Nanobody substitutions against major sperm protein from Spirurina

Target, major sperm protein from Spirurina: MVLKRLGKITEERYDLKLEPVELRWSTNGGLQKVFLSNPTNVRRAIKVKCSDNHLYRVNPVYSFIEPGQVLSVDVARQNGGAKVDKMIFVTAKANKGDQNPRTLFTEGASKPMMVLPLIAT

Starting nanobody (VHH), numbered sequentially along the chain: QVQLQESGGGLVQPGGSLRLSCAASGDISRFALLGWYRQSPGKQRELVATIFSSGNTNHVYSVKGRFTISRENAKNAWYLQMNSLKPEDTGVYYCHAESMTGGSSWGQGTQVTVSS

Every structure and every effect on binding described here comes from computation, and none has been measured in an experiment.

1. F52L, in the binder's CDR2, is predicted to be deleterious relative to the starting design, which serves as the current lead. Leucine keeps the position hydrophobic but replaces a flat aromatic ring with a smaller, branched side chain. Neither design is placed reliably on the target, so no particular contact can account for the difference.

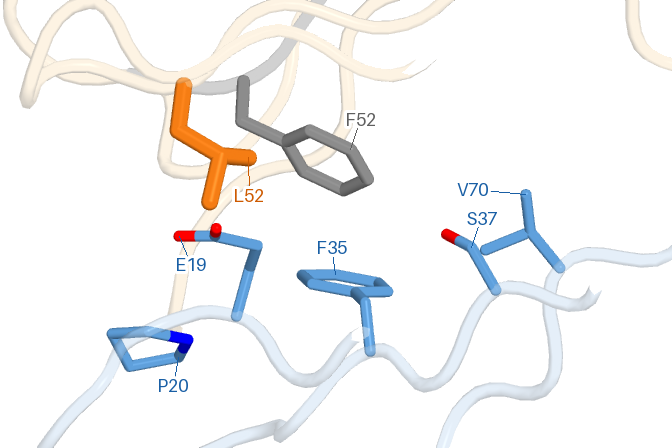
F52L near target Glu19, Pro20, Phe35, Ser37 and Val70, with the old side chain in gray, the new one in orange and target residues in blue. In every panel, a dashed line is a polar contact in that particular model; the discussion ignores those that don't recur across predictions.

2. S54T+E98Y gives a poorer predicted binder than the current lead. The variant adds a methyl group to a small hydroxyl side chain in CDR2 and exchanges a negative charge in CDR3 for a bulky aromatic ring. Its position on the target is uncertain, and because the substitutions come together, the loss cannot be assigned to either one.

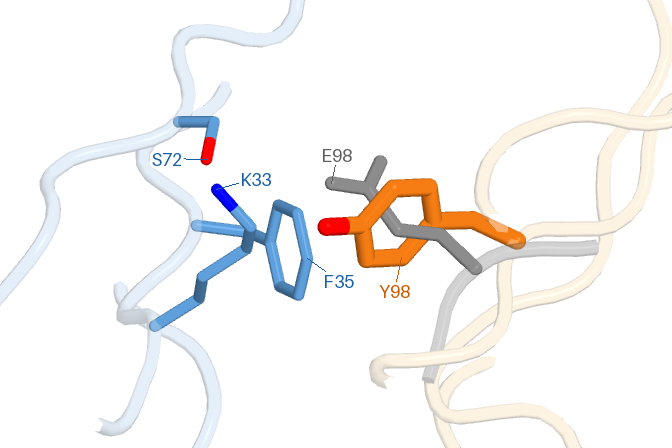
E98Y with target Lys33, Phe35 and Ser72.

3. With L33I in CDR1, predicted affinity is lower. Isoleucine matches leucine in size and hydrophobicity, but it branches closer to the backbone and so fills space differently. There is no dependable model of either complex to show whether that difference in shape matters at the interface.

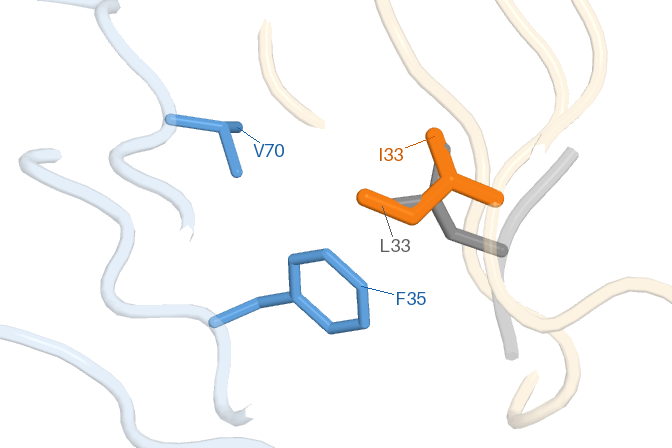
L33I beside target Phe35 and Val70.

4. F52Q is predicted to be damaging. This time the CDR2 ring gives way to a flexible, polar amide, and the binding mode remains unresolved. Since both leucine and glutamine fall short of phenylalanine, the ring itself may be useful, although that inference rests on chemistry alone.

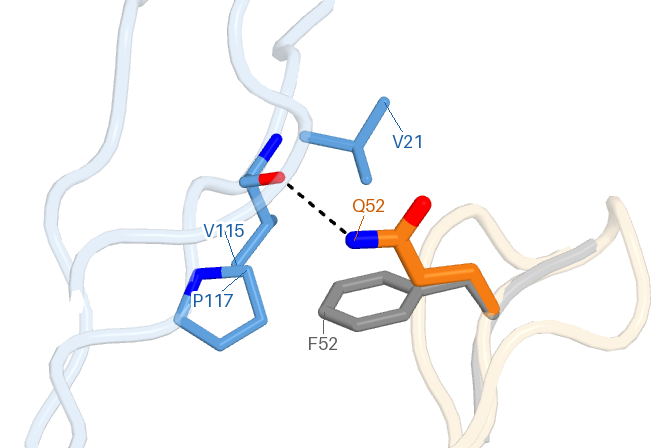
F52Q, with the old binder laid onto the new pose, near target Val21, Val115 and Pro117.

5. N58Y, also in CDR2, lowers predicted affinity. Tyrosine can still form a hydrogen bond, but it needs considerably more room than asparagine. The models settle on no clear orientation before or after the substitution, leaving the cause unexplained.

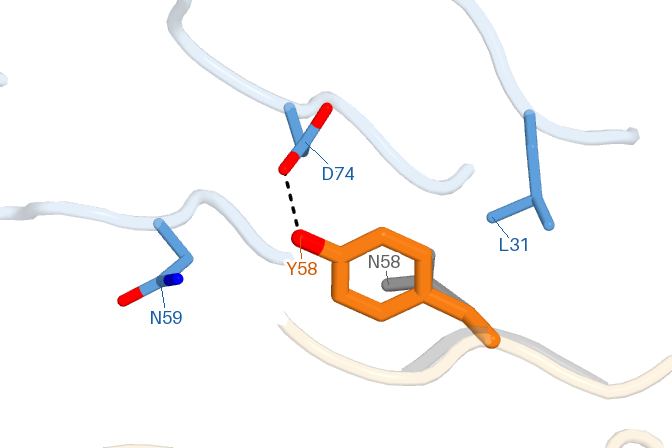
N58Y, with the old binder superimposed on the new pose, alongside target Leu31, Asn59 and Asp74.

6. The variant A32D+S99R is a poorer predicted binder. Two small, neutral side chains become charged, one negative in CDR1 and the other positive in CDR3. Charged groups generally need a partner or access to water, but the placement is too uncertain to tell whether either lacks one here.

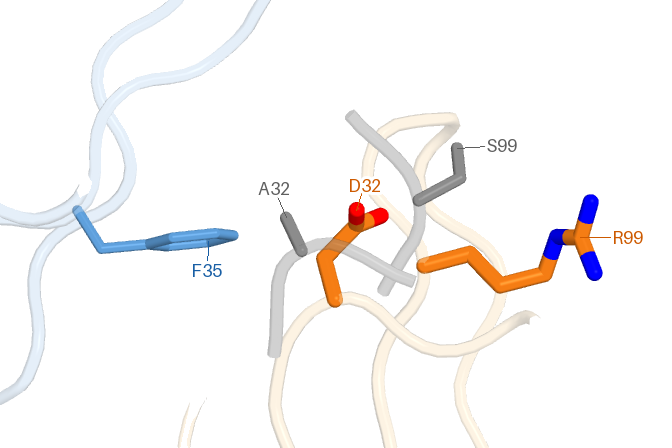
A32D+S99R shown with target Phe35.

7. N58L is predicted to be deleterious. Leucine is roughly similar to asparagine in shape but has no side-chain hydrogen-bonding groups. Taken with N58Y, this suggests that a compact polar residue suits this CDR2 position, though no trustworthy contacts are available to support the idea.

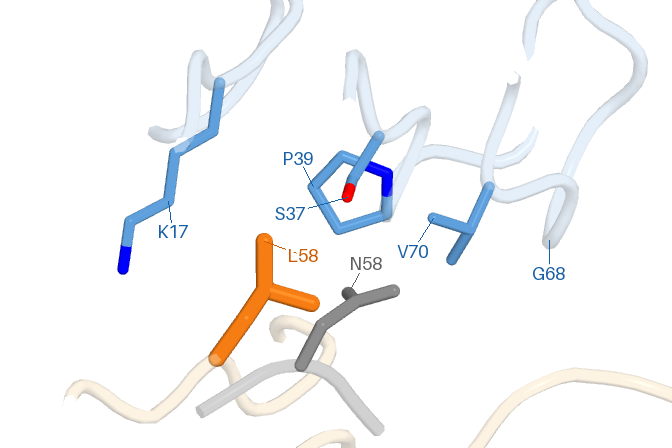
N58L among target Lys17, Ser37, Pro39, Gly68 and Val70.

8. For S54N+G102A, predicted affinity is lower than for the current lead. The first substitution enlarges a polar side chain in CDR2, while the second takes some backbone freedom away from CDR3. Either could be responsible, and the poorly defined complex does not distinguish between them.

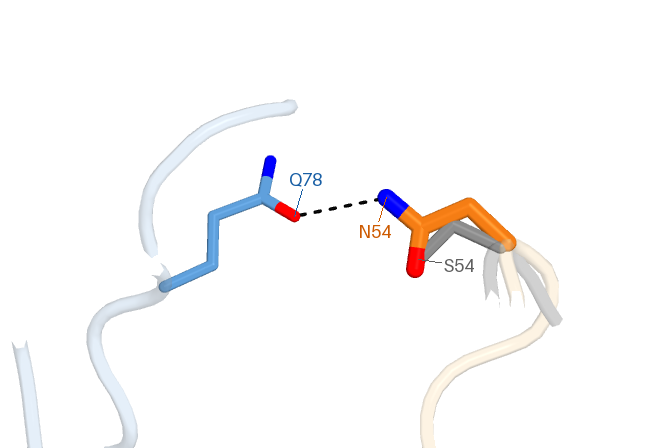
S54N near target Gln78, with the old binder laid onto the new pose.

9. A32D on its own is predicted to be damaging. Aspartate at this CDR1 position is therefore unfavorable even without S99R, whose separate effect remains unknown. The added charge or bulk may be the reason, but the variant has no reliable binding geometry in which to check.

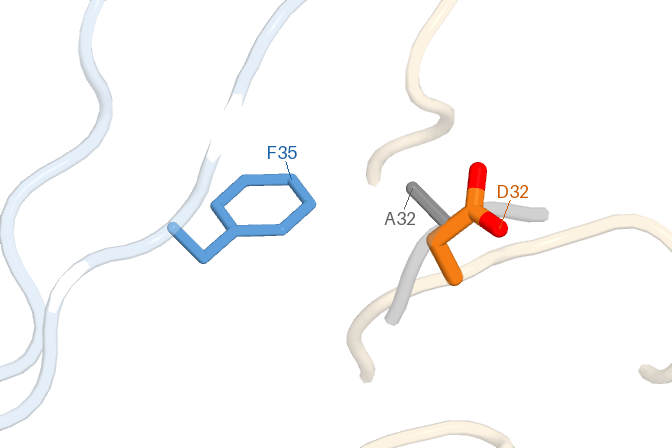
A32D shown with target Phe35.

10. S54P+N58L yields a poorer predicted binder, and the starting design remains the current lead. Proline constrains the CDR2 backbone, and the two substitutions each remove a polar side chain. The interface is again undefined. N58L is already unfavorable alone, so this result says little about the proline.

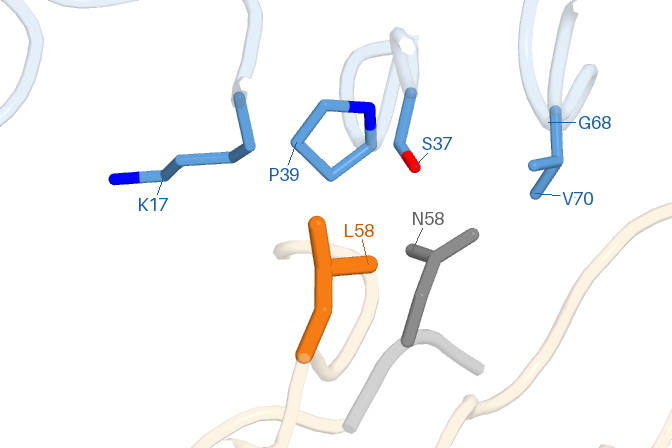
The N58L substitution of this pair, with target Lys17, Ser37, Pro39, Gly68 and Val70.

11. M100Q, in CDR3, is predicted to be beneficial, and the variant becomes the current lead. The nanobody now adopts a well-defined position on the target, in which binder Gln100 forms a hydrogen bond to the backbone of target Lys33. Glutamine has about the reach of methionine but ends in an amide that can both donate and accept hydrogen bonds. Target Lys33 lies in a strand, so a plausible reading is that the amide finds an available backbone group there and fixes the loop against it.

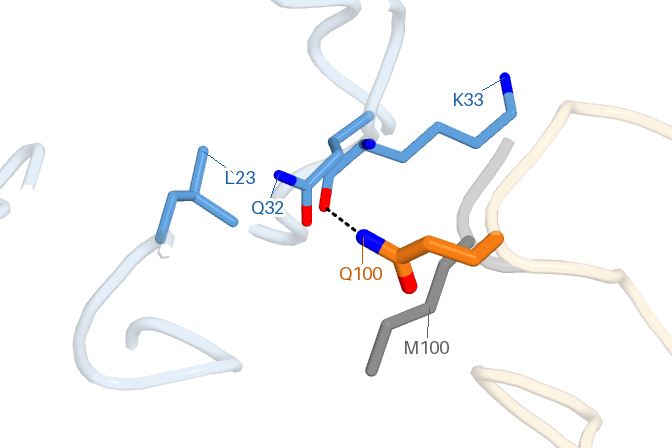
M100Q with target Leu23, Gln32 and Lys33.

12. With F52K, predicted affinity is far lower than for the current lead. In the lead, binder Phe52 rests against target Glu19, Phe35 and Val70, whereas the lysine variant can no longer be placed with confidence. Those three strand residues are far apart in sequence, and one ring touches them all. Lysine might seem a natural partner for target Glu19, but a thin, charged chain probably covers the hydrophobic surface of target Phe35 and Val70 poorly.

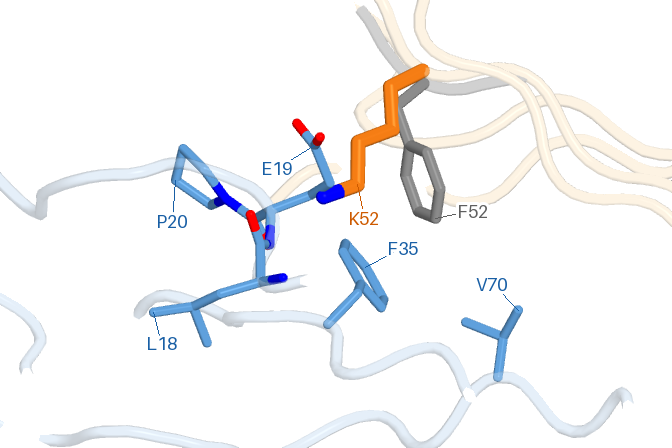
F52K, with the variant laid onto the earlier design's pose, near target Leu18, Glu19, Pro20, Phe35 and Val70.

13. E98L, in CDR3, is predicted to be strongly deleterious. Binder Glu98 forms a salt bridge with target Lys33 and lies against both that residue and target Phe35. With leucine in its place, the defined binding mode disappears. Leucine could in principle supply nonpolar contact, but it cannot pair with the lysine's positive charge, which points to the carboxylate as the important feature.

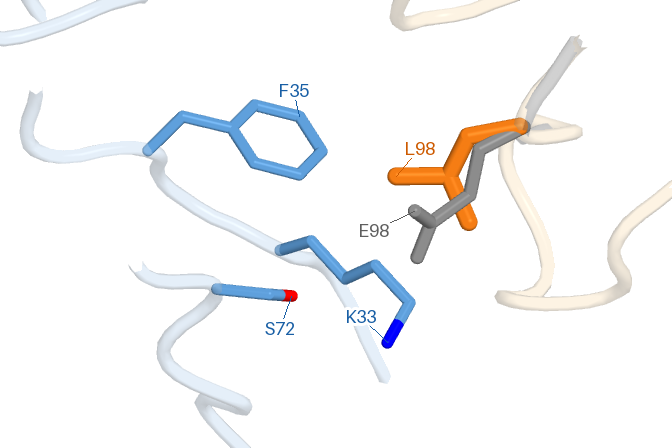
E98L, with the variant superimposed on the earlier design's pose, beside target Lys33, Phe35 and Ser72.

14. N56Y+S99F gives a better predicted binder, and both substitutions join M100Q in the current lead. In CDR2, binder Asn56 touches and hydrogen-bonds to target Glu19, while its replacement, Tyr56, lies against target Lys17. In CDR3, position 99 only grazes target Lys33, whether it holds serine or phenylalanine. Elsewhere, binder Gln100 gains contact with target Pro20, and binder Val60 loses contact with target Gly68. An aromatic ring is well suited to lying along the carbon chain of a lysine, which may explain the gain. However, Phe99 could also influence how CDR3 sits, and neither substitution is tested alone.

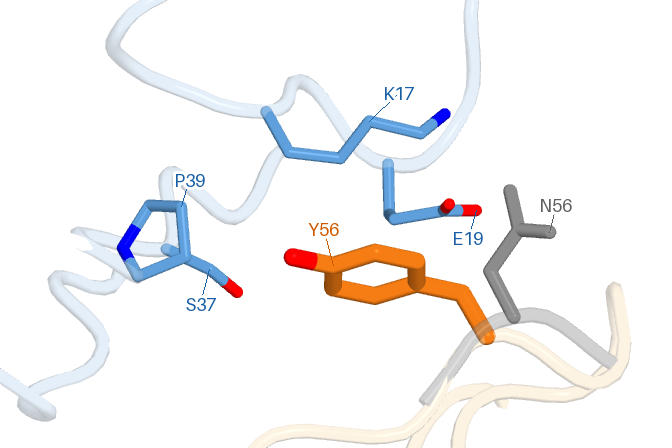
N56Y with target Lys17, Glu19, Ser37 and Pro39.

15. E98Q makes the nanobody a much poorer predicted binder. The current lead has the salt bridge from binder Glu98 to target Lys33, along with packing against target Lys33 and Phe35, but the variant has no reliable placement. Glutamine preserves nearly all of glutamate's size and shape and remains polar, so this is a cleaner test of charge than E98L. Together, the two variants suggest that the position needs its negative charge.

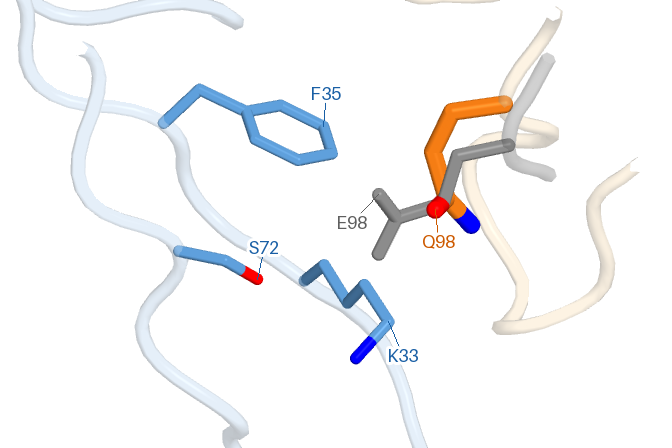
E98Q beside target Lys33, Phe35 and Ser72.

16. L33K, in CDR1, is predicted to be advantageous and is carried into the current lead. Binder Leu33 contacts target Phe35, and the new binder Lys33 does the same. The lysine's methylene groups probably stand in for leucine against the ring, while its charged tip can remain in water. An attraction between that charge and the aromatic face is also conceivable, but the contact partner is unchanged and does not by itself explain the improvement.

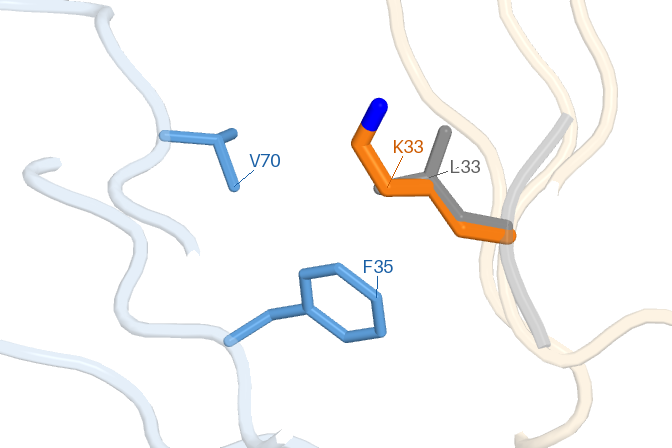
The binder's L33K substitution with target Phe35 and Val70.

17. F52M is predicted to be severely damaging. Binder Phe52 spans target Glu19, Phe35 and Val70 in the current lead, and with methionine the complex becomes ill defined. Methionine is hydrophobic and fairly large, so those properties alone appear insufficient. As the leucine, glutamine and lysine variants also suggest, this patch seems to favor the broad, rigid face of an aromatic ring.

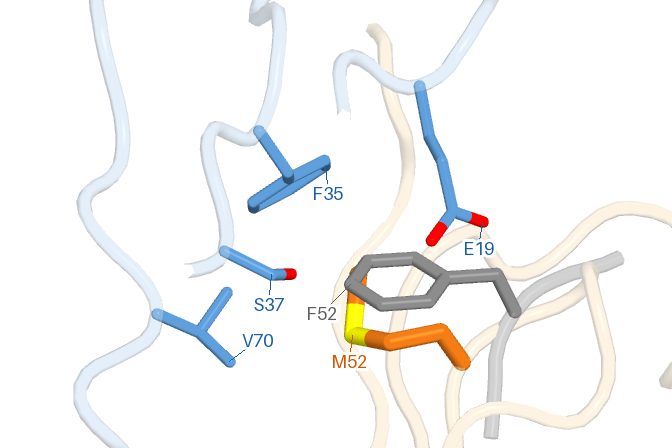
F52M among target Glu19, Phe35, Ser37 and Val70.

18. With S53R in CDR2, predicted affinity is higher, and the substitution is added to the current lead. Neither the serine nor the arginine makes a consistent contact with the target, so the contacts offer no explanation. The long, positively charged side chain might act indirectly, through loop conformation or overall electrostatics, but that is conjecture.

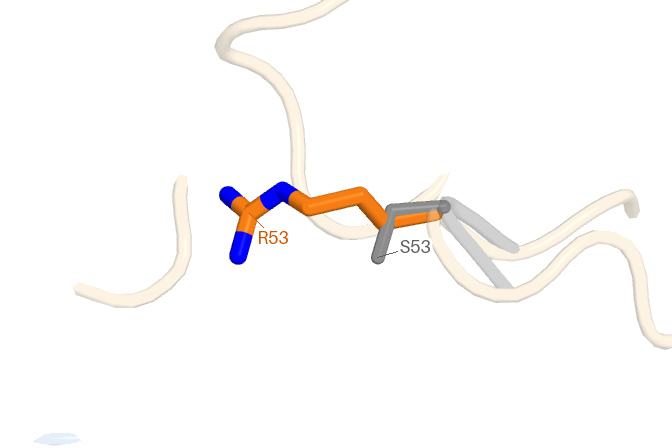
S53R, with no target residue close enough to be drawn.

19. K33L+F52S lowers predicted affinity sharply, and neither substitution is kept. In the current lead, binder Lys33 and Phe52 both touch target Phe35, with Phe52 also reaching target Glu19 and Val70. The variant restores the original CDR1 leucine, cuts the CDR2 ring down to a small hydroxyl side chain, and has no clear binding orientation. Earlier leads hold a defined position with Leu33, so loss of the ring is the likelier main cause, although the two effects are not separated here.

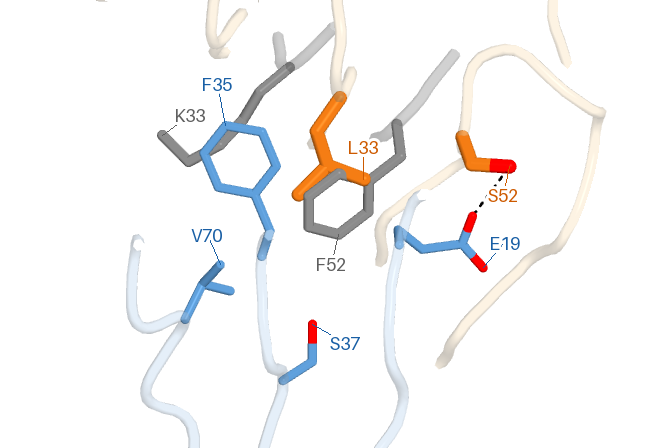
K33L+F52S with target Glu19, Phe35, Ser37 and Val70.

The best design overall is the lead from variant 18, which carries L33K+S53R+N56Y+S99F+M100Q. It is a far better predicted binder than the starting nanobody, and its interface is modelled with confidence.

Final sequence: QVQLQESGGGLVQPGGSLRLSCAASGDISRFAKLGWYRQSPGKQRELVATIFRSGYTNHVYSVKGRFTISRENAKNAWYLQMNSLKPEDTGVYYCHAEFQTGGSSWGQGTQVTVSS

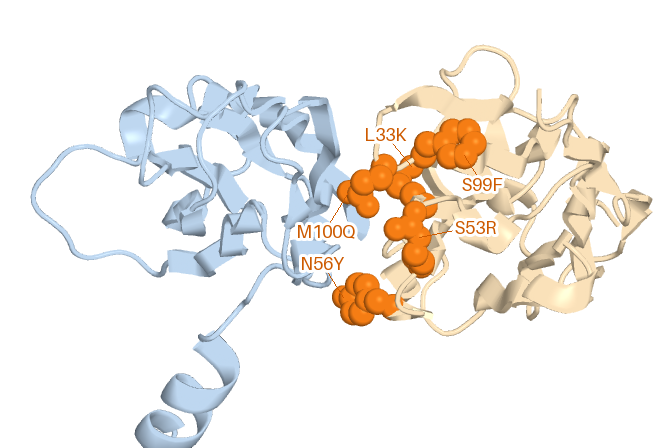
The whole final complex, with the target in pale blue, the binder in pale orange and the side chains that differ from the start as orange spheres.

The predictions favor a binder that covers the strand surface around target Phe35 and Val70 and makes specific polar contacts beside it. Three binder positions have the strongest support. Position 52 favors phenylalanine, whose ring lies across target Glu19, Phe35 and Val70. Position 98 favors negatively charged glutamate, which pairs with target Lys33. Position 100 favors glutamine over methionine: in the final model it hydrogen-bonds to the backbone of target Lys33 through both its side chain and its own backbone, and it touches target Pro20 and Gln32.

Around this core, the predictions prefer lysine at binder position 33, against target Phe35. Binder Tyr56, which contacts target Lys17 and Glu19 in the final model, is supported only in combination with Phe99, while Arg53 helps without an identified partner. Small polar residues appear to suit two other CDR2 positions. Binder Ser54 hydrogen-bonds to target Glu19, though it is never varied alone, and binder Asn58 hydrogen-bonds to the backbone of target Gly68 while touching target Ser37 and Val70. The framework also takes part, through contacts that no variant tests: binder Leu47 meets target Val70, binder Tyr61 rests on target Thr40 and Asn41, and binder Lys64 hydrogen-bonds to the backbone of target Pro39.

The predictions argue most strongly against removing the ring at binder position 52 or the charge at position 98, even through substitutions as conservative as F52M and E98Q. They also disfavor A32D, L33I, N58Y and N58L, although that evidence comes from the starting design, whose placement on the target is uncertain.